# Nanobody substitutions against a Gordonia DUF2470 domain-containing protein

Target sequence: MPGHEPNSPFADEVVAGVLAHMNGDHADDSLVICKALGDRPDATAAVMTGFDDRVAIFDVTVPEGVVEMRFDWDRPIKDRTDVRMAVVAMFRDAQARLGITPA

Starting nanobody, numbered sequentially rather than by an antibody scheme: QVQLQESGGGLVQAGGSLRLSCAASGTIVSIDSMGWYRQAPGKEREFVATIDSGGSTNYADSVKGRFTISRDNAKNTVYLQMNSLKPEDTAVYYCAVRISGTSRYVLYITYWGQGTQVTVSS

The two are predicted to dock like this:
């Protein structure tokens, strides 16, 4: 089930665009984030289902089913550029935790 | 790492009652909240009720006064007492358990049960 959307300062159109971009082009990045920062190395898929100015929300496939993970942003979020930069930072932290380096 | 075992569903006539149970087991540090959701055929999953660790409850308007959520913290179990059932309550009922995350990045992880069928005949 999709997670509950927090009260969001973002227009629905902006949220939908960000989700489409993340899930179409960066699903593998989302998986790395959730495996490392969510402490579920056994995850096999992750889909971003929502966000607001405080949290990012993922549905994550693990052996026992689909779980919802909610992550605090590490910085203030005012627009989709801020979301992109925050996700990049989370991805870099996740790579470091897993020992994955850009090749 | 967390398993949810749901029980208590079945077939009941309108006006009747059912009690659902959901027991959480496995690697559990802290349960933040527990709840029930339902999904009727051809519809999206909808919120029914939640109860937090302090016992504070919240209900969907459609079930207020008829359904009662409760929890037993010693057993990590949540219950849904469903009274005055209507055909409109027919759905698969899913248990949800929100557990506090263990890293500084993850606030919560929510686990879902496999669902239990509730059918209310007129």

All structures and outcomes here are predictions from a structural model, unverified by experiment.

## Step 1: Y105D+T110S

Q: Should Y105D+T110S be avoided?

A: Yes, predicted binding drops, with no reliable pose. In the binder's CDR3 loop, Tyr105 originally touches target Leu37 and Phe71 and hydrogen-bonds to target Asp93, while Thr110 pairs its backbone with target Glu68. Aspartate could repel that Asp93, but either substitution may be responsible.

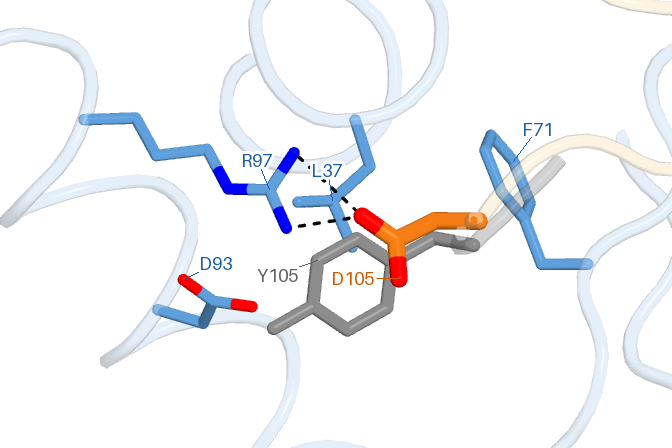
Y105D near target Leu37, Phe71, Asp93 and Arg97, with the old side chain gray, the new one orange and target residues blue. Here and below, any dashes link polar atoms that lie close in one sampled model; only those that persist from model to model count as bonds in the text.

## Step 2: S103H+Y111R

Q: What is the expected binding outcome of S103H+Y111R?

A: Probably greatly diminished binding, and the pose becomes uncertain. Binder Ser103 originally hydrogen-bonds to the backbone of target Leu37, and binder Tyr111 rests against target Glu64 and Val67. Histidine may be awkward there, or arginine may cover the valine poorly.

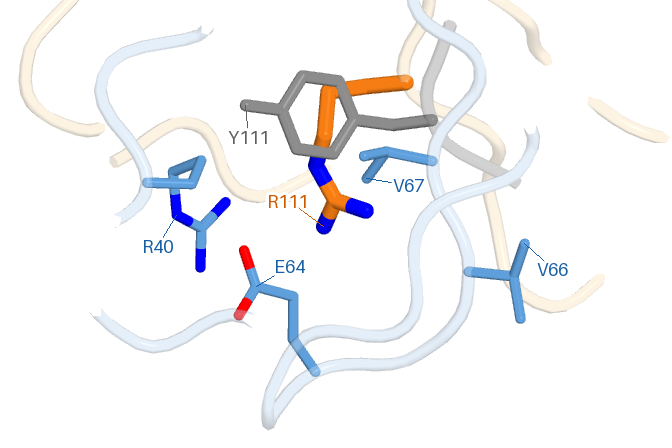
Y111R near target Arg40, Glu64, Val66 and Val67.

## Step 3: T110S

Q: Does T110S raise, lower or preserve predicted binding?

A: It lowers it, leaving no dependable pose. Binder Thr110 meets target Glu68 through a backbone hydrogen bond that serine could also make, so the contacts do not explain the loss.

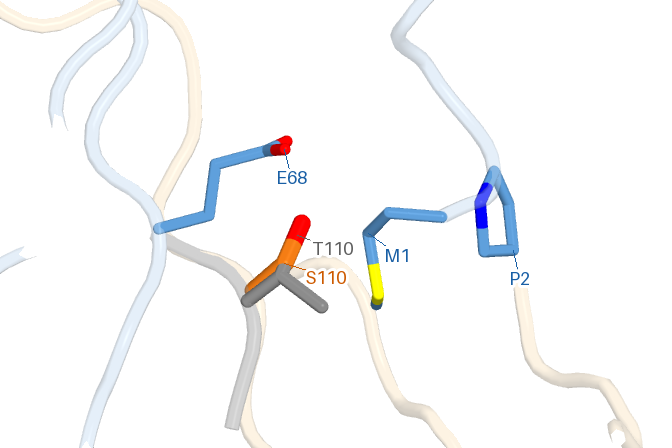
T110S near target Met1, Pro2 and Glu68.

## Step 4: L107A

Q: Is L107A an upgrade?

A: No, it is a predicted downgrade, and the model cannot place the binder reliably. Binder Leu107 pairs its backbone with target Arg70 and leans against target Asp72. Alanine probably offers too little surface to support this pairing.

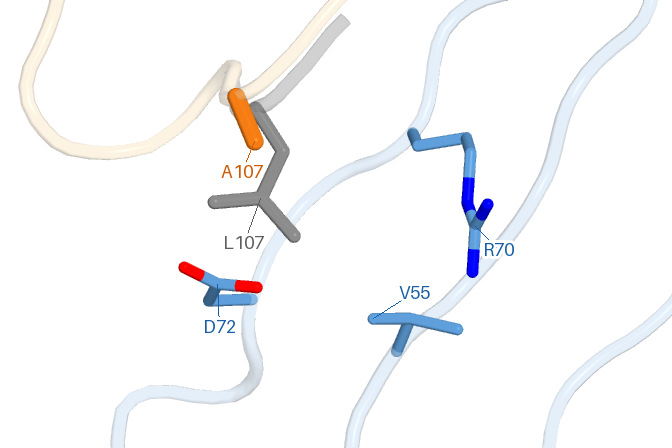
L107A near target Val55, Arg70 and Asp72.

## Step 5: Y105N

Q: True or false: with Y105N, the binder no longer binds as well as the best design so far.

A: True, it is predicted to bind far less well, without a settled pose. Asparagine probably lacks both the ring that lets binder Tyr105 cover target Leu37 and Phe71 and the reach to bond with target Asp93.

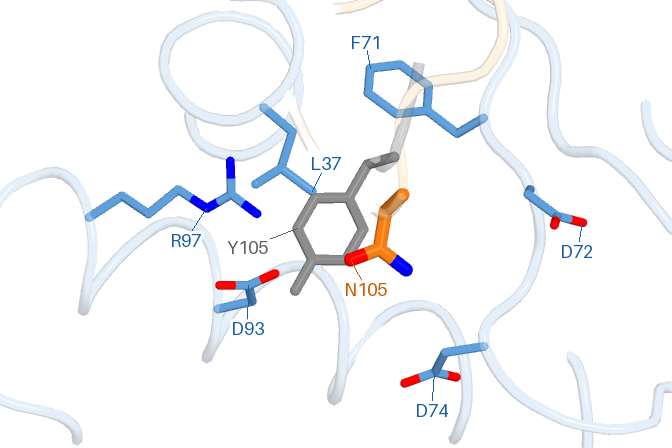
Y105N near target Leu37, Phe71, Asp72, Asp74, Asp93 and Arg97.

## Step 6: S103Q

Q: Should S103Q be avoided?

A: No, it boosts predicted binding and is carried forward. Binder Ser103 bonds to the backbone of target Leu37, whereas the longer Gln103 hydrogen-bonds to Arg97 in a target helix. Binder Arg104 gains a salt bridge with target Asp74, and binder Tyr105 now touches target Asp74 and Met90, suggesting a better-seated loop.

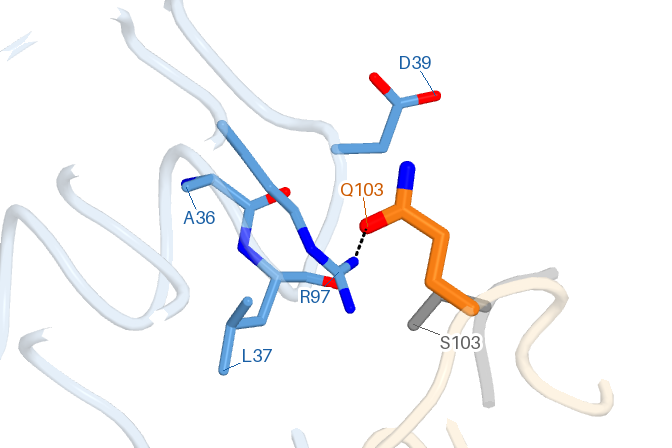
S103Q near target Ala36, Leu37, Asp39 and Arg97.

## Step 7: Y105V+T110A

Q: What is the expected binding outcome of Y105V+T110A?

A: Probably diminished binding. Both binder positions keep their backbone hydrogen bonds, but Val105 retains only target Leu37 among the tyrosine's side-chain partners, losing target Asp74, Met90 and Asp93. That lost coverage is a plausible cause, though Ala110 may contribute.

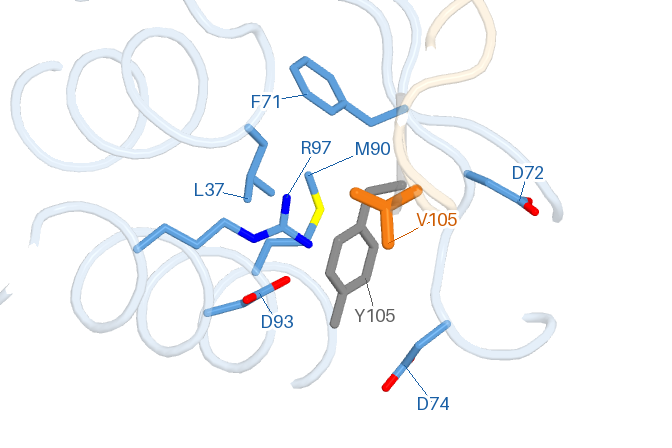
Y105V near target Leu37, Phe71, Asp72, Asp74, Met90, Asp93 and Arg97.

## Step 8: R104Y+Y111W

Q: Does R104Y+Y111W raise, lower or preserve predicted binding?

A: It lowers it sharply, and no trustworthy pose emerges. Tyrosine cannot replace binder Arg104's salt bridge with target Asp74, and tryptophan may be too bulky where binder Tyr111 meets target Val67. Either could account for the drop.

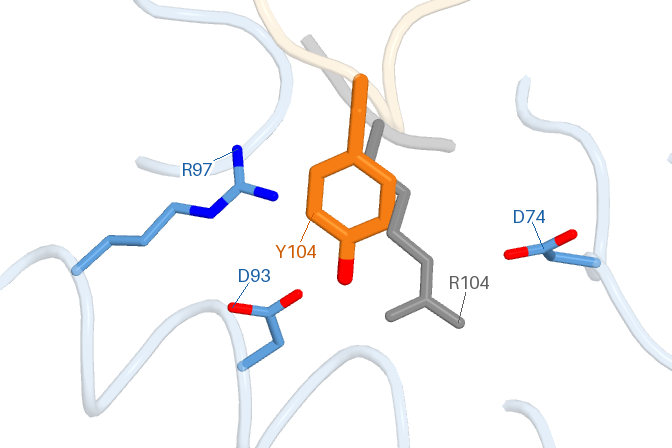
R104Y, laid onto the earlier design's pose, near target Asp74, Asp93 and Arg97.

## Step 9: Y108R

Q: Is Y108R an upgrade?

A: No, it is a large predicted downgrade with an uncertain pose. Binder Tyr108 lies against target Arg70 and pairs with its backbone. Arginine here would put positive charges side by side, so repulsion is a likely explanation.

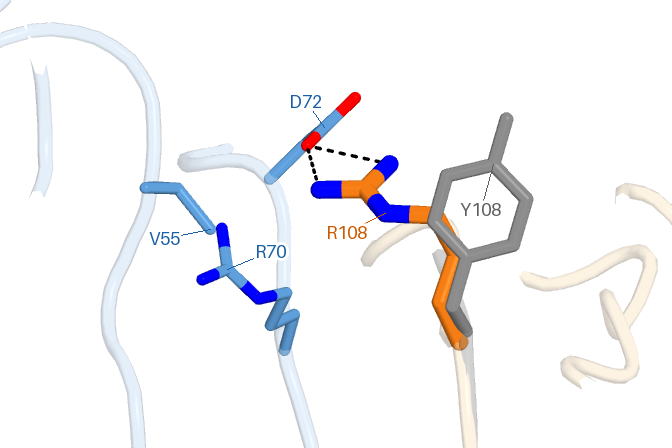
Y108R near target Val55, Arg70 and Asp72.

## Step 10: R98W

Q: True or false: with R98W, the binder no longer binds as well as the best design so far.

A: False, it is predicted to bind about as well, and is not carried forward. Binder Arg98, in CDR3, sits near the like-charged target Arg70. Tryptophan removes that charge and touches target Met1 and Pro2, while binder framework residue Tyr37 loses target Met1. These changes may offset one another.

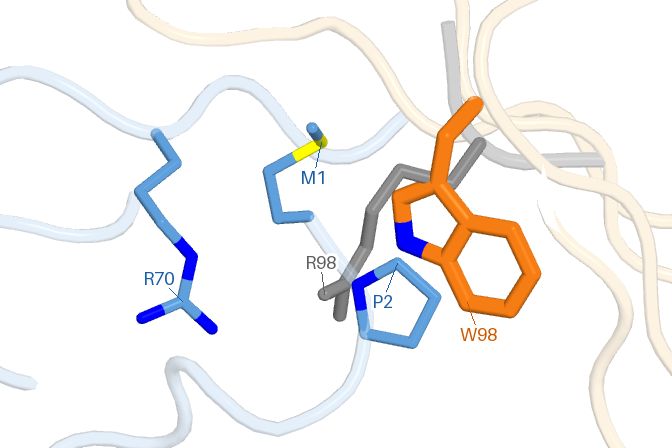
R98W near target Met1, Pro2 and Arg70.

## Step 11: Y108D+T110R

Q: Should Y108D+T110R be avoided?

A: No, the pair boosts predicted binding and is carried forward. Both binder positions keep their backbone bonds to the target strand and add salt bridges, Asp108 with target Arg70 and Arg110 with target Glu68. Binder Arg98 also bridges to that glutamate. Matching the strand's charges probably helps, although neither substitution can take sole credit.

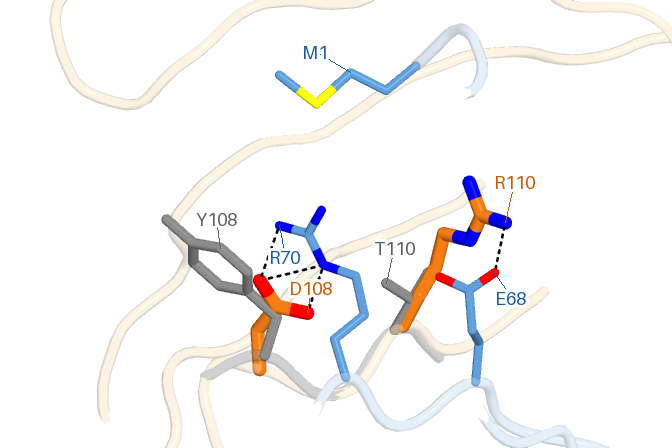
Y108D+T110R near target Met1, Glu68 and Arg70.

## Step 12: R98G+Y105F

Q: What is the expected binding outcome of R98G+Y105F?

A: Probably greatly diminished binding. Binder Gly98 gives up the arginine's contacts with target Glu68 and Arg70. Binder Phe105 keeps the ring's packing and adds target Trp73 and Ala89, but has no hydroxyl to bond with target Asp93. Both polar losses may matter, and glycine could also loosen the loop.

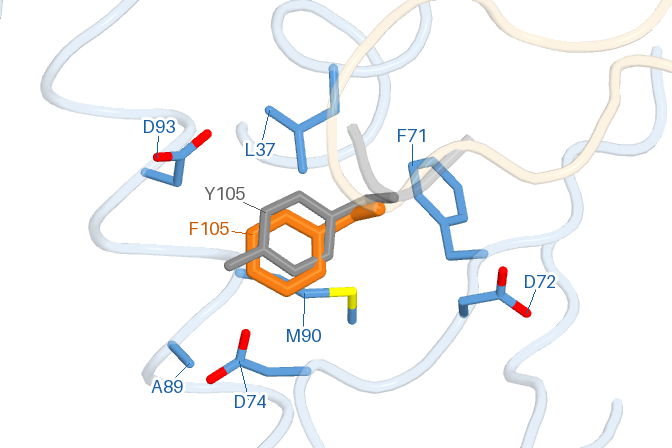
Y105F near target Leu37, Phe71, Asp72, Asp74, Ala89, Met90 and Asp93.

## Step 13: S100R+V106L

Q: Does S100R+V106L raise, lower or preserve predicted binding?

A: It raises it, and both substitutions are carried forward. Binder Val106 touches target Leu37 and Phe71, while Leu106 touches target Gly38 and Phe71, perhaps filling the space between helix and strand better. Binder position 100 makes no lasting target contact before or after, so any contribution from it is unexplained.

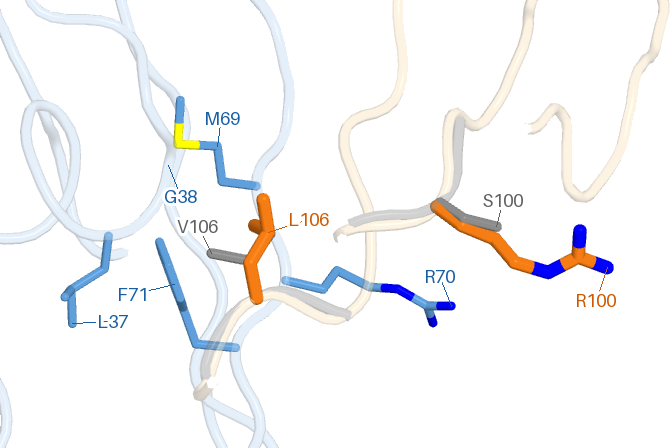
S100R+V106L, with target Leu37, Gly38, Met69, Arg70 and Phe71.

## Step 14: D108E

Q: Is D108E an upgrade?

A: No, it is a predicted downgrade. Binder Glu108 keeps the backbone bond to target Arg70 but loses the salt bridge and approaches the like-charged target Glu68. Binder Arg98 also loses its bridge to that glutamate. The longer side chain appears to misplace its charge and disturb its neighbors.

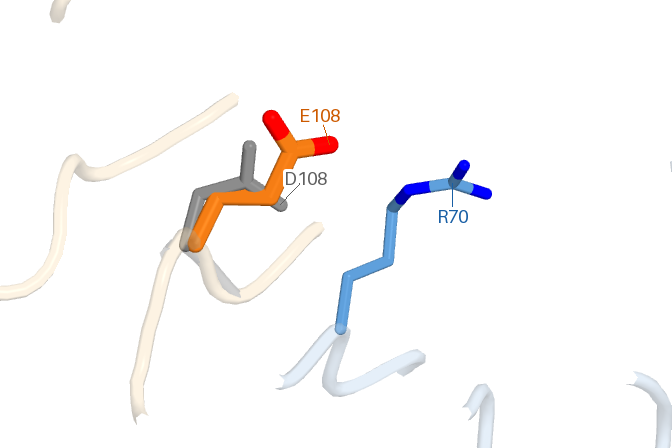
D108E beside target Arg70.

## Step 15: R98H+L106I

Q: True or false: with R98H+L106I, the binder no longer binds as well as the best design so far.

A: True, it is predicted to bind less well. Binder His98 lacks the arginine's contacts with target Glu68 and Arg70. Binder Ile106 keeps target Phe71 but trades target Gly38 for Leu37 and Met69. Binder Arg104 and Tyr105 also lose their polar links to target Asp93. This pair alone cannot show which substitution is responsible.

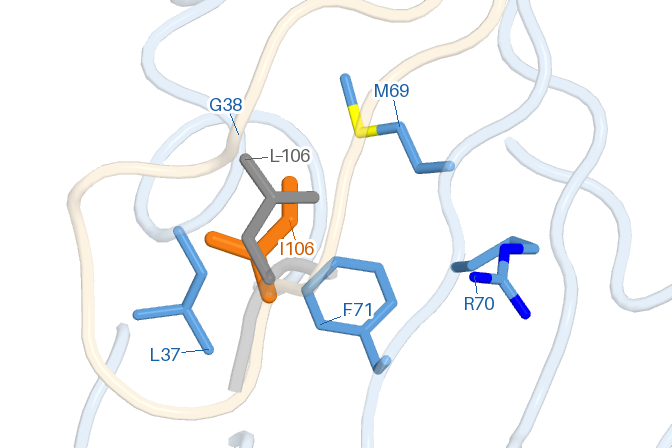
L106I near target Leu37, Gly38, Met69, Arg70 and Phe71.

## Step 16: Q103T+L106A

Q: Should Q103T+L106A be avoided?

A: Yes, predicted binding drops steeply. Binder Thr103 still touches target Arg97, but its hydrogen bond goes to the backbone of target Leu37 instead. Binder Ala106 loses target Gly38 and Phe71 and only grazes target Arg70 and Asp72, while binder Leu107 loses target Val55. The shorter side chains probably leave the loop poorly supported.

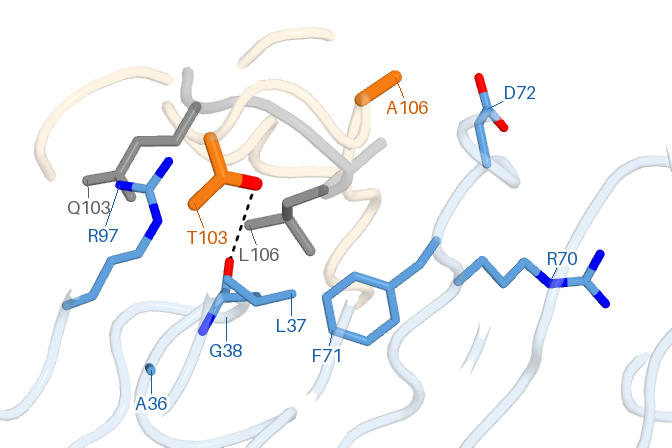
Q103T+L106A near target Ala36, Leu37, Gly38, Arg70, Phe71, Asp72 and Arg97.

## Step 17: D108E+R110G

Q: What is the expected binding outcome of D108E+R110G?

A: Probably diminished binding. Both binder positions keep their backbone bonds but lose their packing and salt bridges with target Arg70 and Glu68. New contacts with target Met1 and Pro2 apparently do not compensate. D108E already lowers predicted binding alone, so glycine's share is unclear.

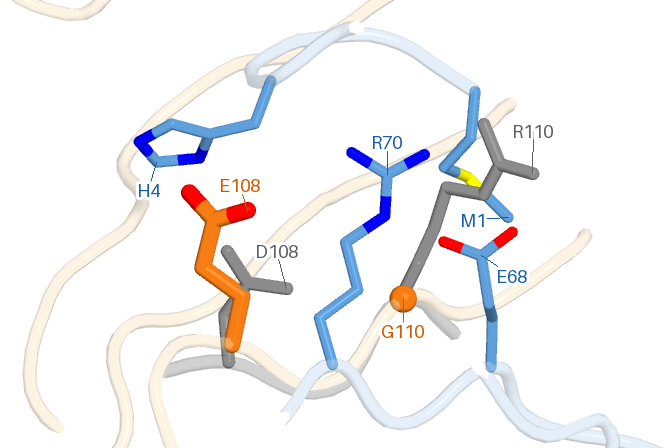
D108E+R110G near target Met1, His4, Glu68 and Arg70.

## Step 18: L106I

Q: Does L106I raise, lower or preserve predicted binding?

A: It roughly preserves it, and the best design so far keeps leucine. Binder Ile106 retains target Phe71 and exchanges target Gly38 for Met69, apparently an equivalent hydrophobic fit. This points to R98H, alone or in combination, as the problem in step 15.

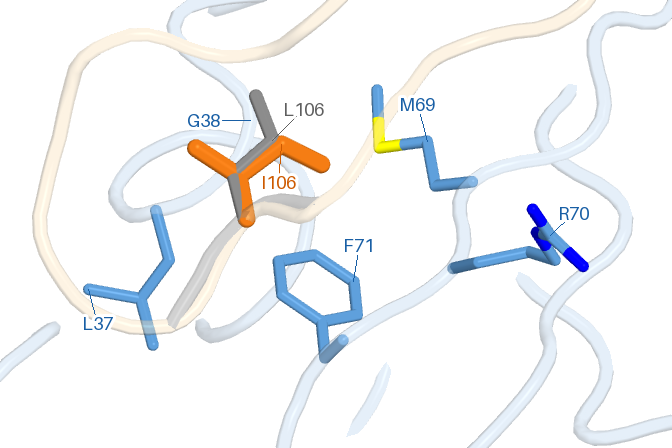
L106I near target Leu37, Gly38, Met69, Arg70 and Phe71.

## Step 19: D108N

Q: Is D108N an upgrade?

A: No, it is more of a predicted sidegrade, and aspartate stays. Binder Asn108 keeps the backbone bond to target Arg70 while losing the salt bridge and packing. That bridge therefore seems dispensable, and D108E probably suffers from its misplaced charge and the disturbance around it.

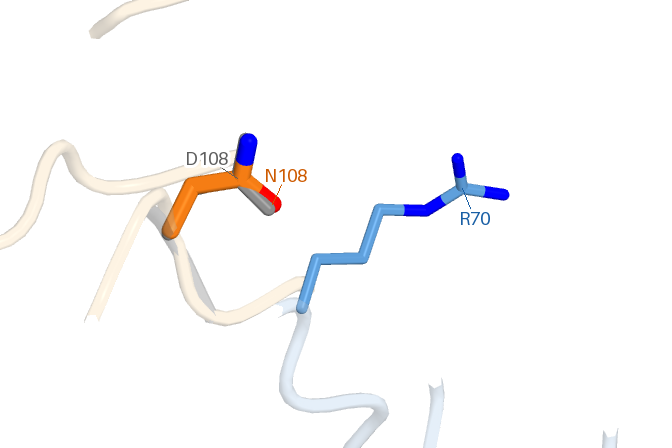
D108N beside target Arg70.

## The overall best design

The design from step 13, carrying S100R+S103Q+V106L+Y108D+T110R, is predicted to bind far better than the start, with a confidently modelled interface.

Its sequence: QVQLQESGGGLVQAGGSLRLSCAASGTIVSIDSMGWYRQAPGKEREFVATIDSGGSTNYADSVKGRFTISRDNAKNTVYLQMNSLKPEDTAVYYCAVRIRGTQRYLLDIRYWGQGTQVTVSS

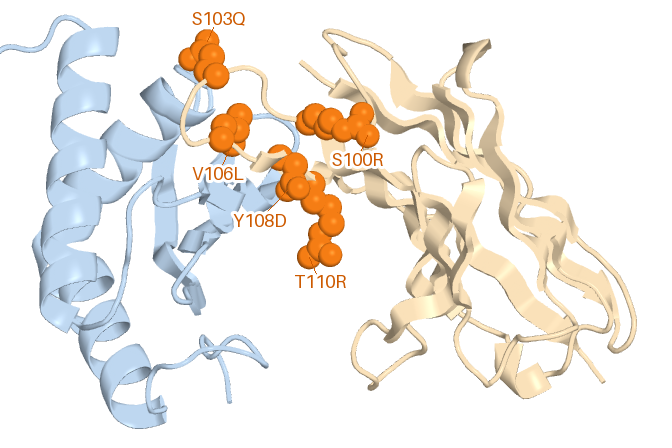
The final complex, with the target pale blue, the binder pale orange and side chains that differ from the start as orange spheres.

## What this target wants from a binder

The predictions favor a CDR3 that pairs its backbone with the target strand at Glu68, Arg70 and Asp72, using binder positions 110, 108, 107 and 105.

Beside the target helices, they favor binder Gln103 reaching target Arg97, binder Arg104 bridging target Asp74 and Asp93, and binder Tyr105 covering target Leu37 and Met90 while hydrogen-bonding to that Asp93. Binder position 106 suits leucine or isoleucine against target Phe71.

Along the strand, they favor leucine at binder position 107, a short aspartate or asparagine at 108 facing target Arg70, and arginines at binder positions 98 and 110 facing target Glu68. Binder Ile109 and Tyr111 cover target Val67, though neither is tested alone.

The predictions disfavor arginine or glutamate at binder position 108, alanine at 107, serine at 110 and small side chains at 105. With less certainty, because the evidence comes from paired substitutions, they also discourage shrinking binder residues 103 and 106 or replacing binder Arg98 once it bridges to target Glu68.